# Redesigning a minibinder against a Catellatospora CBS domain protein

The target is a CBS domain-containing protein from Catellatospora, possibly just one domain of it. The site is a largely helical surface of hydrophobic side chains bordered by arginines and a loop.

Target sequence: MDMLMVRDIMTGAPIHVDRQAPMVDVARLMREHGIDDVLVTDGDKLLGVVTARDLVLALADDLDPHNTTAEDLAGPEPISVHAEDGVDEAVRLMRAHELHRLPVLEAERVVGMVTWIDVDRPTGRADR

Starting 94-residue binder: MRRERRRARARLLEIFAINRDLAELVLDVLSDEPPPDWDSPETEAELRLLKAIAIAEDASPEIRERAYRVLEIWAARNGGRAREILREVEEYLR

Modelled complex:
């Protein structure tokens, strides 16, 4: 069977912040890693995803970046995918919700991150 | 609640002066993503952030100049609110 699961293409050890991390720390991580979003967690449990645009809009709404936490910025129910799901499910969710990245879960634990680049990259076709 | 909002606004200029990562993140986002809707509240808010960075006297000159250049690019692409904000910045700097 040549069907790929999300765990087969995801990036393990996802970049994340604790739920109480101040907005300034979220911004630092985004810049240090060259990424546009960061997972928000409580231990291993996923709470949400904060994007660079979320930070810009929070600043524009006069939120104090030292007193605004990652969980304040993240949505209440994060869209995610399970590690055992087929890649087509990740594609479906990304399109349905207009998301560029999805957290990958095993039960409630965050185990990775999958992106549009991951799902669009053909396996074994680099010499074409 | 109202009191905290007023304090947050008073701190924007100080925030960008001290928190280089926030200023650079704002500038990176706004320089890489052209405005999709010039009349949206989102675009208005982004223009106010660019102004705040451009006039933050305690921020590095490099950061302020970068904000000014983003404003110039936006004003050249759509003259409405971006041009008004650019004019306000230019008057402040005189």
């Amino acid at each position: 069977m040549d069907m790929l699961m999300v765990r087969d293409i995801m990036t393990g050890a996802p970049i994340h912040v604790d739920r109480q991390a101040p907005m300034v720390d979220v911004a630092r991580l985004m810049r240090e890693h060259g990424i546009d979003d960061v997972l928000v967690t409580d231990g291993d449990k996923l709470l949400g995803v904060v994007t660079a645009r979320d930070l810009v809009l929070a600043l524009a709404d006069d939120l104090d970046p030292h007193n605004t936490t990652a969980e304040d910025l993240a949505g209440p129910e994060p869209i995610s995918v399970h590690a055992e799901d087929g890649v087509d499910e990740a594609v479906r969710l990304m399109r349905a919700h207009e998301l560029h990245r999805l957290p990958v879960l095993e039960a409630e634990r965050v185990v990775g991150m999958v992106t549009w680049i991951d799902v669009d990259r053909p396996t074994g076709r680099a010499d074409r | 609640m109202r009191r905290e909002r007023r304090r947050a606004r008073a701190r924007l200029l100080e925030i960008f002066a001290i928190n280089r990562d926030l200023a650079e993140l704002v500038l990176d986002v706004l320089s890489d993503e052209p405005p999709p809707d010039w009349d949206s509240p989102e675009t208005e808010a982004e223009l106010r952030l660019l102004k705040a960075i451009a006039i933050a006297e305690d921020a590095s000159p490099e950061i302020r100049e970068r904000a000014y250049r983003v404003l110039e690019i936006w004003a050249a692409r759509n003259g409405g609110r971006a041009r008004e904000i650019l004019r306000e910045v230019e008057e402040y700097l005189r």

All structures and binding effects here were computed, not measured, so however plausible, they remain predictions. Each candidate was built on and compared with the parent, the best design up to that point. Substitutions always refer to the binder.

## 1. L25T+V26P

Leu25, in binder helix 2, lay against target Ala27, Met30, Arg31, Ala52 and Leu55, while Val26 grazed target Val56 and Leu59. Predicted affinity was far lower, and no reliable complex emerged. Threonine probably filled the hydrophobic patch poorly, and proline may have disrupted the helix.

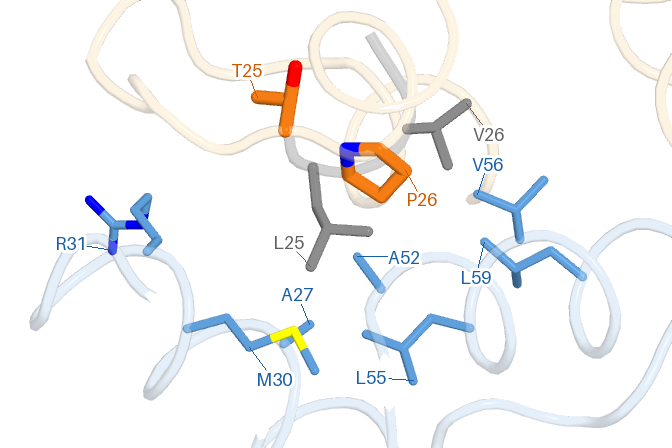
L25T+V26P near target Ala27, Met30, Arg31, Ala52, Leu55, Val56 and Leu59, with old side chains gray, new ones orange and target residues blue. Only one of the repeated predictions is pictured each time, with dashes for its possible hydrogen bonds; the text follows the consensus of the predictions, so the two can differ.

## 2. R5E+L25I+G79S

Of these binder residues, only Leu25 held steady contacts, centered on target Met30 and Ala52. The candidate was predicted to bind more tightly and became the parent. Ile25 kept leucine's partners. Elsewhere, binder Asp21 reached target Ala27 and binder Arg48 paired with target Asp62, while links to target Asp64 and His66 disappeared. Isoleucine may fit better, but no substitution could be credited alone.

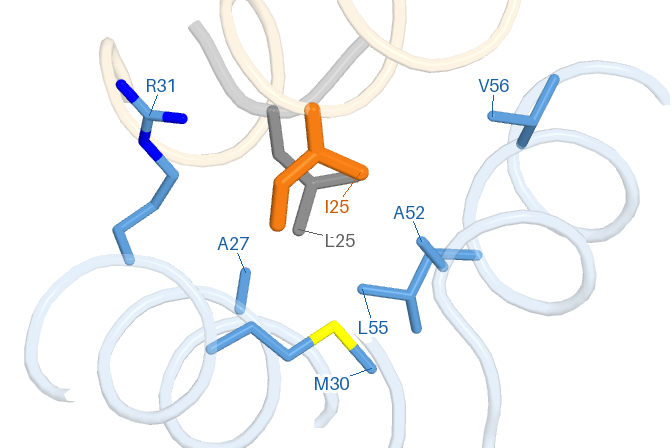
L25I beside target Ala27, Met30, Arg31, Ala52, Leu55 and Val56.

## 3. L22F+A56S

Binder Leu22 nestled against target Ala27, Leu59 and Pro65; binder Ala56 was off the interface. This was a poorer predicted binder. Phe22 added target Met23 and Val24, but binder Ile25 lost target Leu55 and the Arg48 salt bridge broke. The ring may have displaced its neighbors.

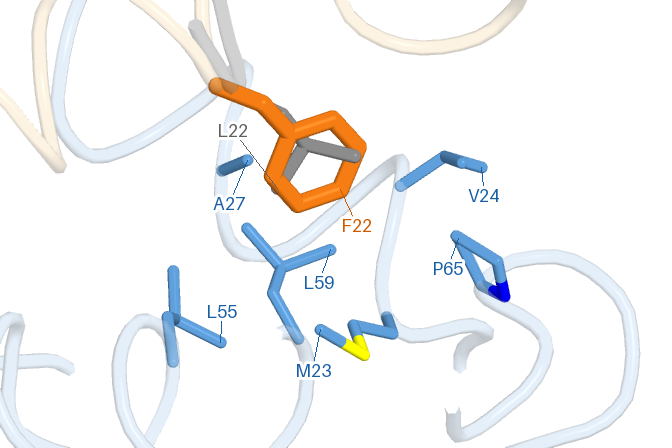
L22F among target Met23, Val24, Ala27, Leu59 and Pro65.

## 4. R11A+D21W+E24W

Binder Arg11 brushed target Asp62, Asp21 rested on target Ala27, Arg28 and Arg31, and Glu24 formed a salt bridge with that same Arg31. Predicted binding was much weaker, with no dependable pose. Two bulky tryptophans in place of acids probably suited this positive edge badly.

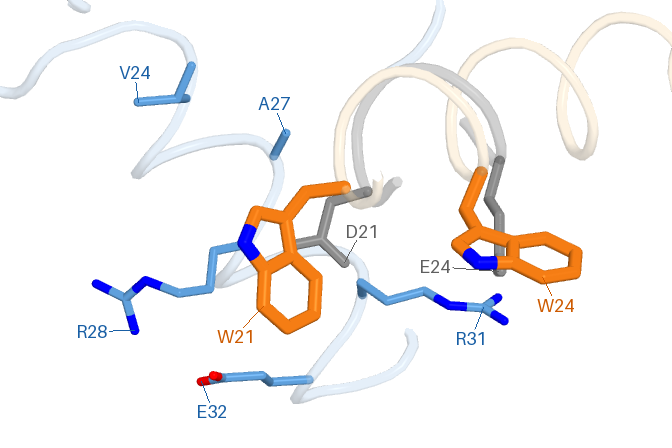
D21W+E24W near target Ala27, Arg28 and Arg31.

## 5. D21T+I25V

Binder Asp21 and Ile25 shared target Ala27 and Arg31, among other partners. Predicted affinity was lower. Thr21 lost target Arg28, and Val25 no longer reached target Met30 or Leu55. Losing either the charge or a carbon's worth of hydrophobic reach could explain it.

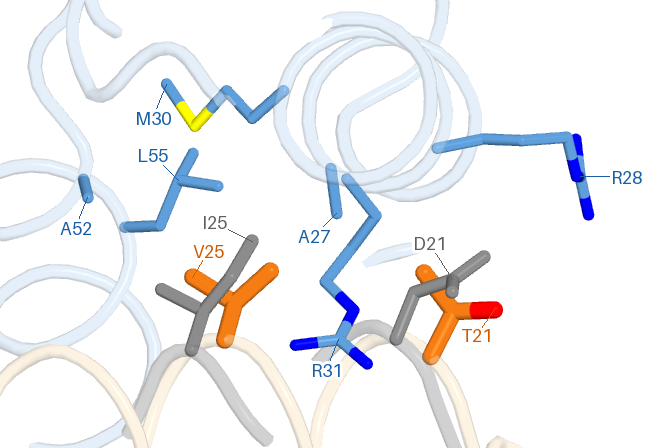
I25V+D21T beside target Ala27, Arg28, Met30, Arg31, Ala52 and Leu55.

## 6. N19D+L49Y

Binder Asn19 skimmed target Val24, and Leu49, in helix 3, covered target Leu59 and Ala60. The pair was predicted to be very harmful. Asp19 held no contact, Tyr49 kept only Leu59, and the binder's bridge to target Asp62 vanished. Tyrosine may have been too large for this spot.

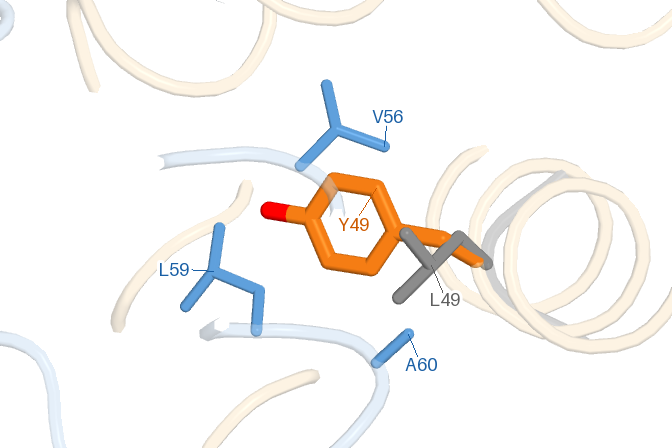
L49Y beside target Val56, Leu59 and Ala60.

## 7. R11E+E24Q

Binder Arg11 lay lightly against target Asp62, and Glu24 paired with target Arg31. The candidate was predicted to bind more weakly. Gln24 offered Arg31 a hydrogen bond in place of the salt bridge, Glu11 made no contact, and binder Arg48 lost Asp62. Both substitutions plausibly worsened the charge match.

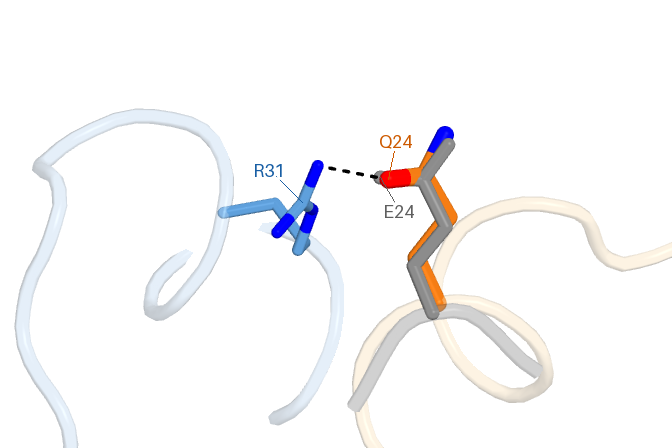
E24Q beside target Arg31.

## 8. E24K+L49I

Binder Glu24 countered the charge of target Arg31, while Leu49 sat on target Leu59 and Ala60. Predicted affinity was much lower. Ile49 kept both partners, but Lys24 brought a positive charge next to Arg31, making repulsion the likelier cause.

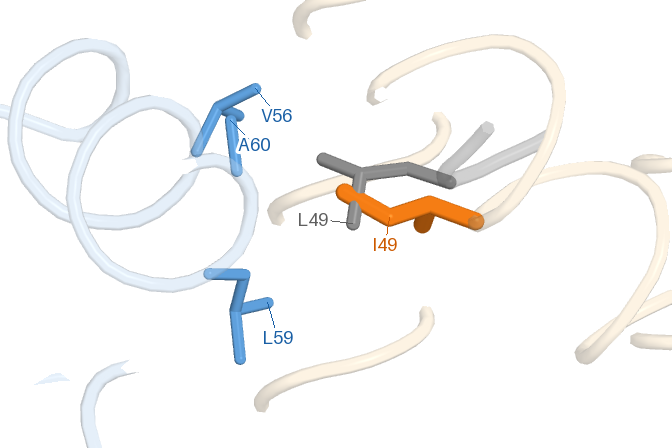
L49I beside target Val56, Leu59 and Ala60.

## 9. L13T+A45G

Binder Leu13 had no lasting target contact, and Ala45, in helix 3, leaned on target Ala60. This better predicted binder became the parent. Thr13 stayed off the interface and Gly45 only grazed Ala60. Glycine might let the helix settle closer, but the contacts did not explain the gain.

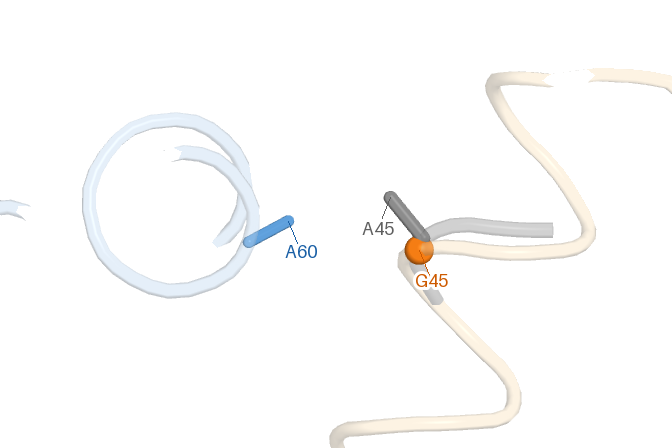
A45G beside target Ala60.

## 10. L12M+E46V+L71I

Binder Glu46 formed a salt bridge with target Arg53; Leu12 and Leu71 had no steady partners. Predicted binding was weaker. Val46 merely brushed target Val56 and Ala60, and Met12 skimmed target Leu59 and Asp62. The lost bridge may have mattered, as may valine's poor helix propensity.

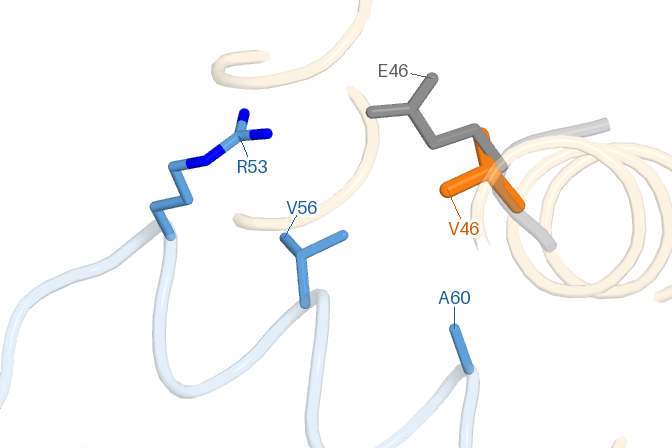
E46V near target Arg53, Val56 and Ala60.

## 11. L12M+W38F

Neither binder Leu12, in helix 1, nor Trp38, in a loop, touched the target consistently. Predicted affinity was about unchanged. Met12 settled on target Leu59 as binder Leu22 left it, perhaps an even trade.

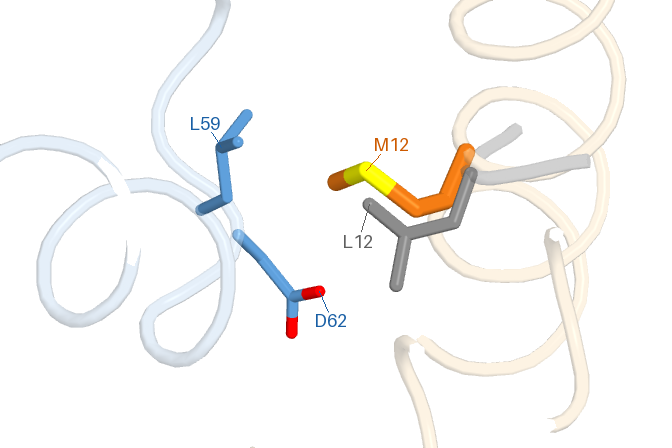
L12M near target Leu59 and Asp62.

## 12. I15N+P41R+T43L

Binder Ile15 rested on target Pro65, whereas Pro41 and Thr43 had no stable contacts. The set was predicted to be harmful. Asn15 left Pro65, and binder Glu42 lost target Arg53, although binder Leu30 gained target Val56. Polar asparagine was probably a poor partner for the proline ring, and the changes flanking Glu42 may have contributed.

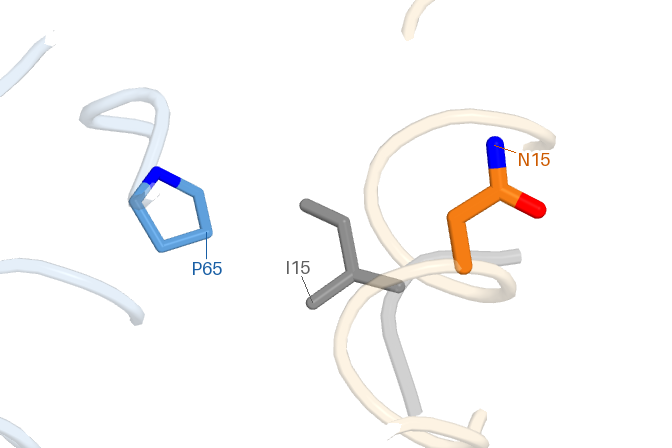
I15N near target Pro65.

## 13. D37N+W38F

Binder Asp37 and Trp38 sat in a loop without steady target contacts. The pair was predicted to be harmless. Neither replacement engaged the target, which probably explains the tolerance.

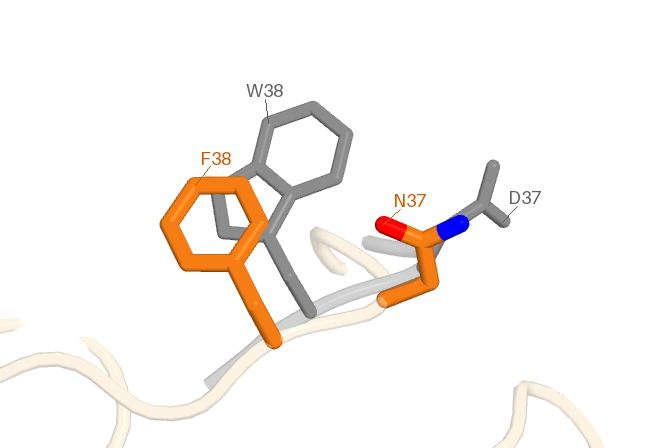
D37N+W38F, with no target residue close enough to be drawn.

## 14. L22I+R48M+L49K

Binder Leu22 touched target Ala27, Leu59 and Pro65, Leu49 covered target Leu59 and Ala60, and Arg48 hydrogen-bonded to the backbone of that alanine. This was a far poorer predicted binder, with no convincing pose. Lysine on a hydrophobic surface was a plausible culprit, though three contacting residues changed together.

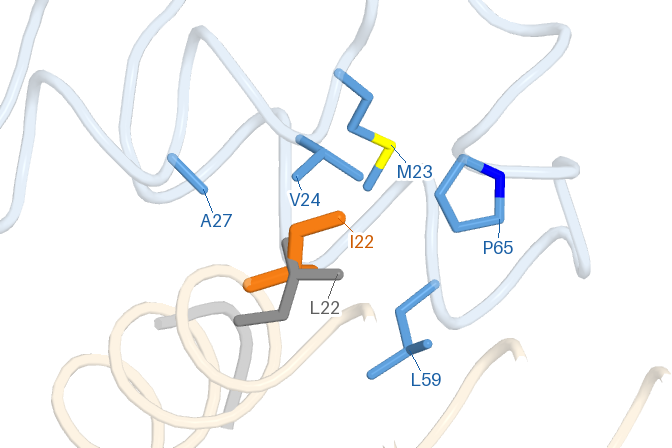
L22I near target Met23, Val24, Ala27, Leu59 and Pro65.

## 15. L12R+V29L+R48A

Binder Val29 fitted against target Ala52 and Val56, Arg48 bonded to the target's Ala60 backbone, and Leu12 had no steady partner. Predicted affinity was lower. Arg12 gained a salt bridge with target Asp62, but Leu29 traded target Ala52 for Arg53 and Ala48 lost contact. The new bridge apparently could not offset the other changes.

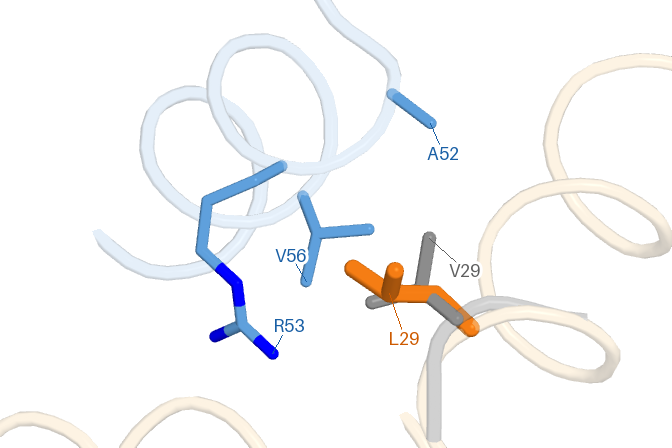
V29L beside target Ala52, Arg53 and Val56.

## 16. L22F+D28Q+R48I

Binder Leu22 lay between target Ala27, Leu59 and Pro65, Asp28 paired with target Arg31, and Arg48 held the target's Ala60 backbone. The candidate was predicted to bind far more weakly. Phe22 again added target Met23 and Val24, and binder Arg11 paired with target Asp62, but Gln28 and Ile48 touched nothing steadily. Two lost polar links probably compounded any crowding by the ring.

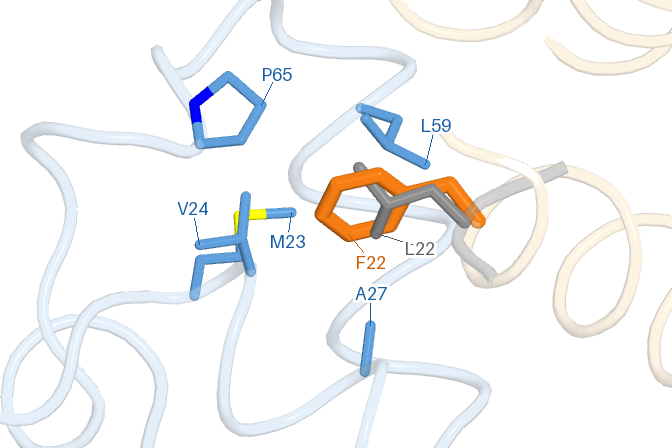
L22F among target Met23, Val24, Ala27, Leu59 and Pro65.

## 17. L12M+R81A

Binder Leu12 and Arg81, the latter in helix 5, lacked regular target contacts. Predicted binding stayed essentially level. Met12 just reached target Leu59 and Asp62, and Ala81 made no contact. With candidate 11, this suggested that L12M was not behind candidate 10's decline.

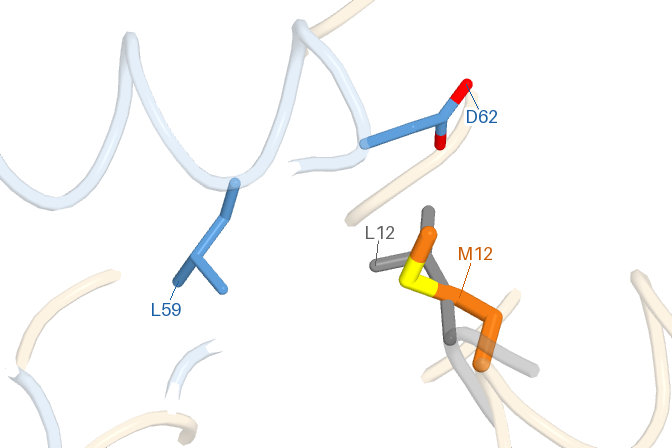
L12M near target Leu59 and Asp62.

## 18. I18S+E46L+L71I

Binder Glu46 paired with target Arg53, while Ile18 and Leu71 were off the interface. Predicted affinity hardly moved. Leu46 gave up the bridge and brushed target Val56, Leu57 and Ala60. That bridge therefore seemed dispensable, and candidate 10 may have suffered from valine itself, which suits helices less well than leucine.

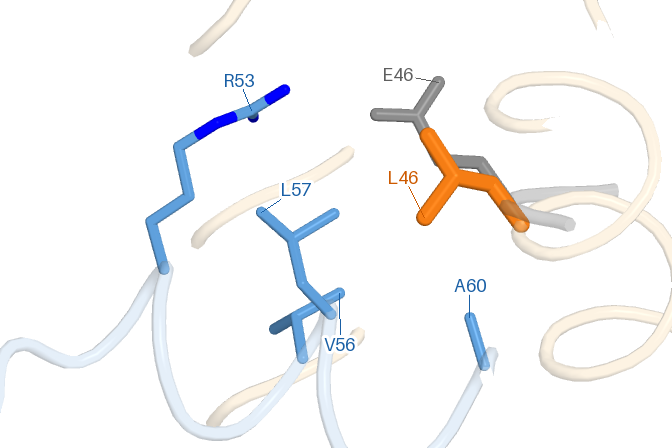
E46L near target Arg53, Val56, Leu57 and Ala60.

## 19. F16M+N19L+E42L

Binder Phe16 pressed on target Leu59, Asn19 grazed target Val24 and His66, and Glu42 paired with target Arg53. The combination was predicted to be severely harmful. None of the replacements held a contact. Binder Glu33 also lost target Arg53, and binder Arg48 lost the target's Ala60 backbone, suggesting a shifted pose.

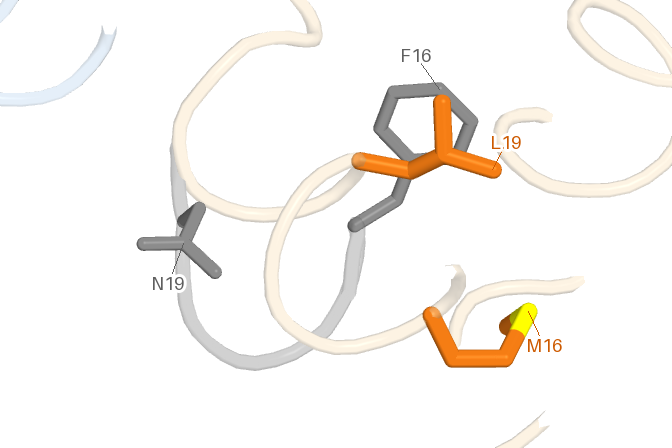
N19L+F16M, with the old binder laid onto the new pose and no target residue close enough to be drawn.

## What this target wants from a binder

Candidate 9 was the best overall, carrying R5E+L13T+L25I+A45G+G79S. It was a far better predicted binder than the start, with a confidently modelled interface.

Final sequence: MRREERRARARLTEIFAINRDLAEIVLDVLSDEPPPDWDSPETEGELRLLKAIAIAEDASPEIRERAYRVLEIWAARNSGRAREILREVEEYLR

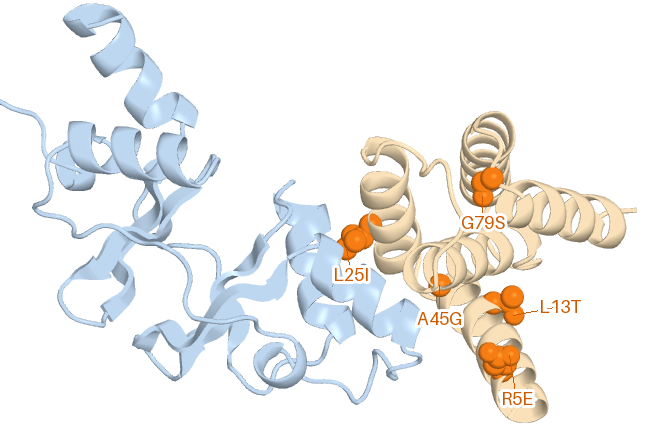
The final complex, with the target pale blue, the binder pale orange and side chains that differ from the start as orange spheres.

Since substitutions came in groups, the preferences at single positions are inferences. The predictions favor a closely fitted hydrophobic center. Binder Ile25 covers target Ala27, Met30, Ala52 and Leu55, and Val29 meets target Ala52 and Val56. Binder Phe16, Leu22 and Leu49 surround target Leu59, while Ile15 rests on target Pro65.

Around that center, they favor acids facing the target's arginines: binder Asp21, Glu24 and Asp28 near target Arg31, and binder Glu33 and Glu42 at target Arg53. Binder Glu46 appears replaceable by leucine. Binder Arg48 is worth keeping for its hydrogen bond to the target's Ala60 backbone, and glycine is accepted at binder position 45.

On the binder, the predictions argue against aromatic rings at 22 or 49, smaller side chains at 25, polar or charged ones at 15 or 49, proline within helix 2, and positive charge facing target Arg31. Extra contacts alone did not reliably raise predicted affinity.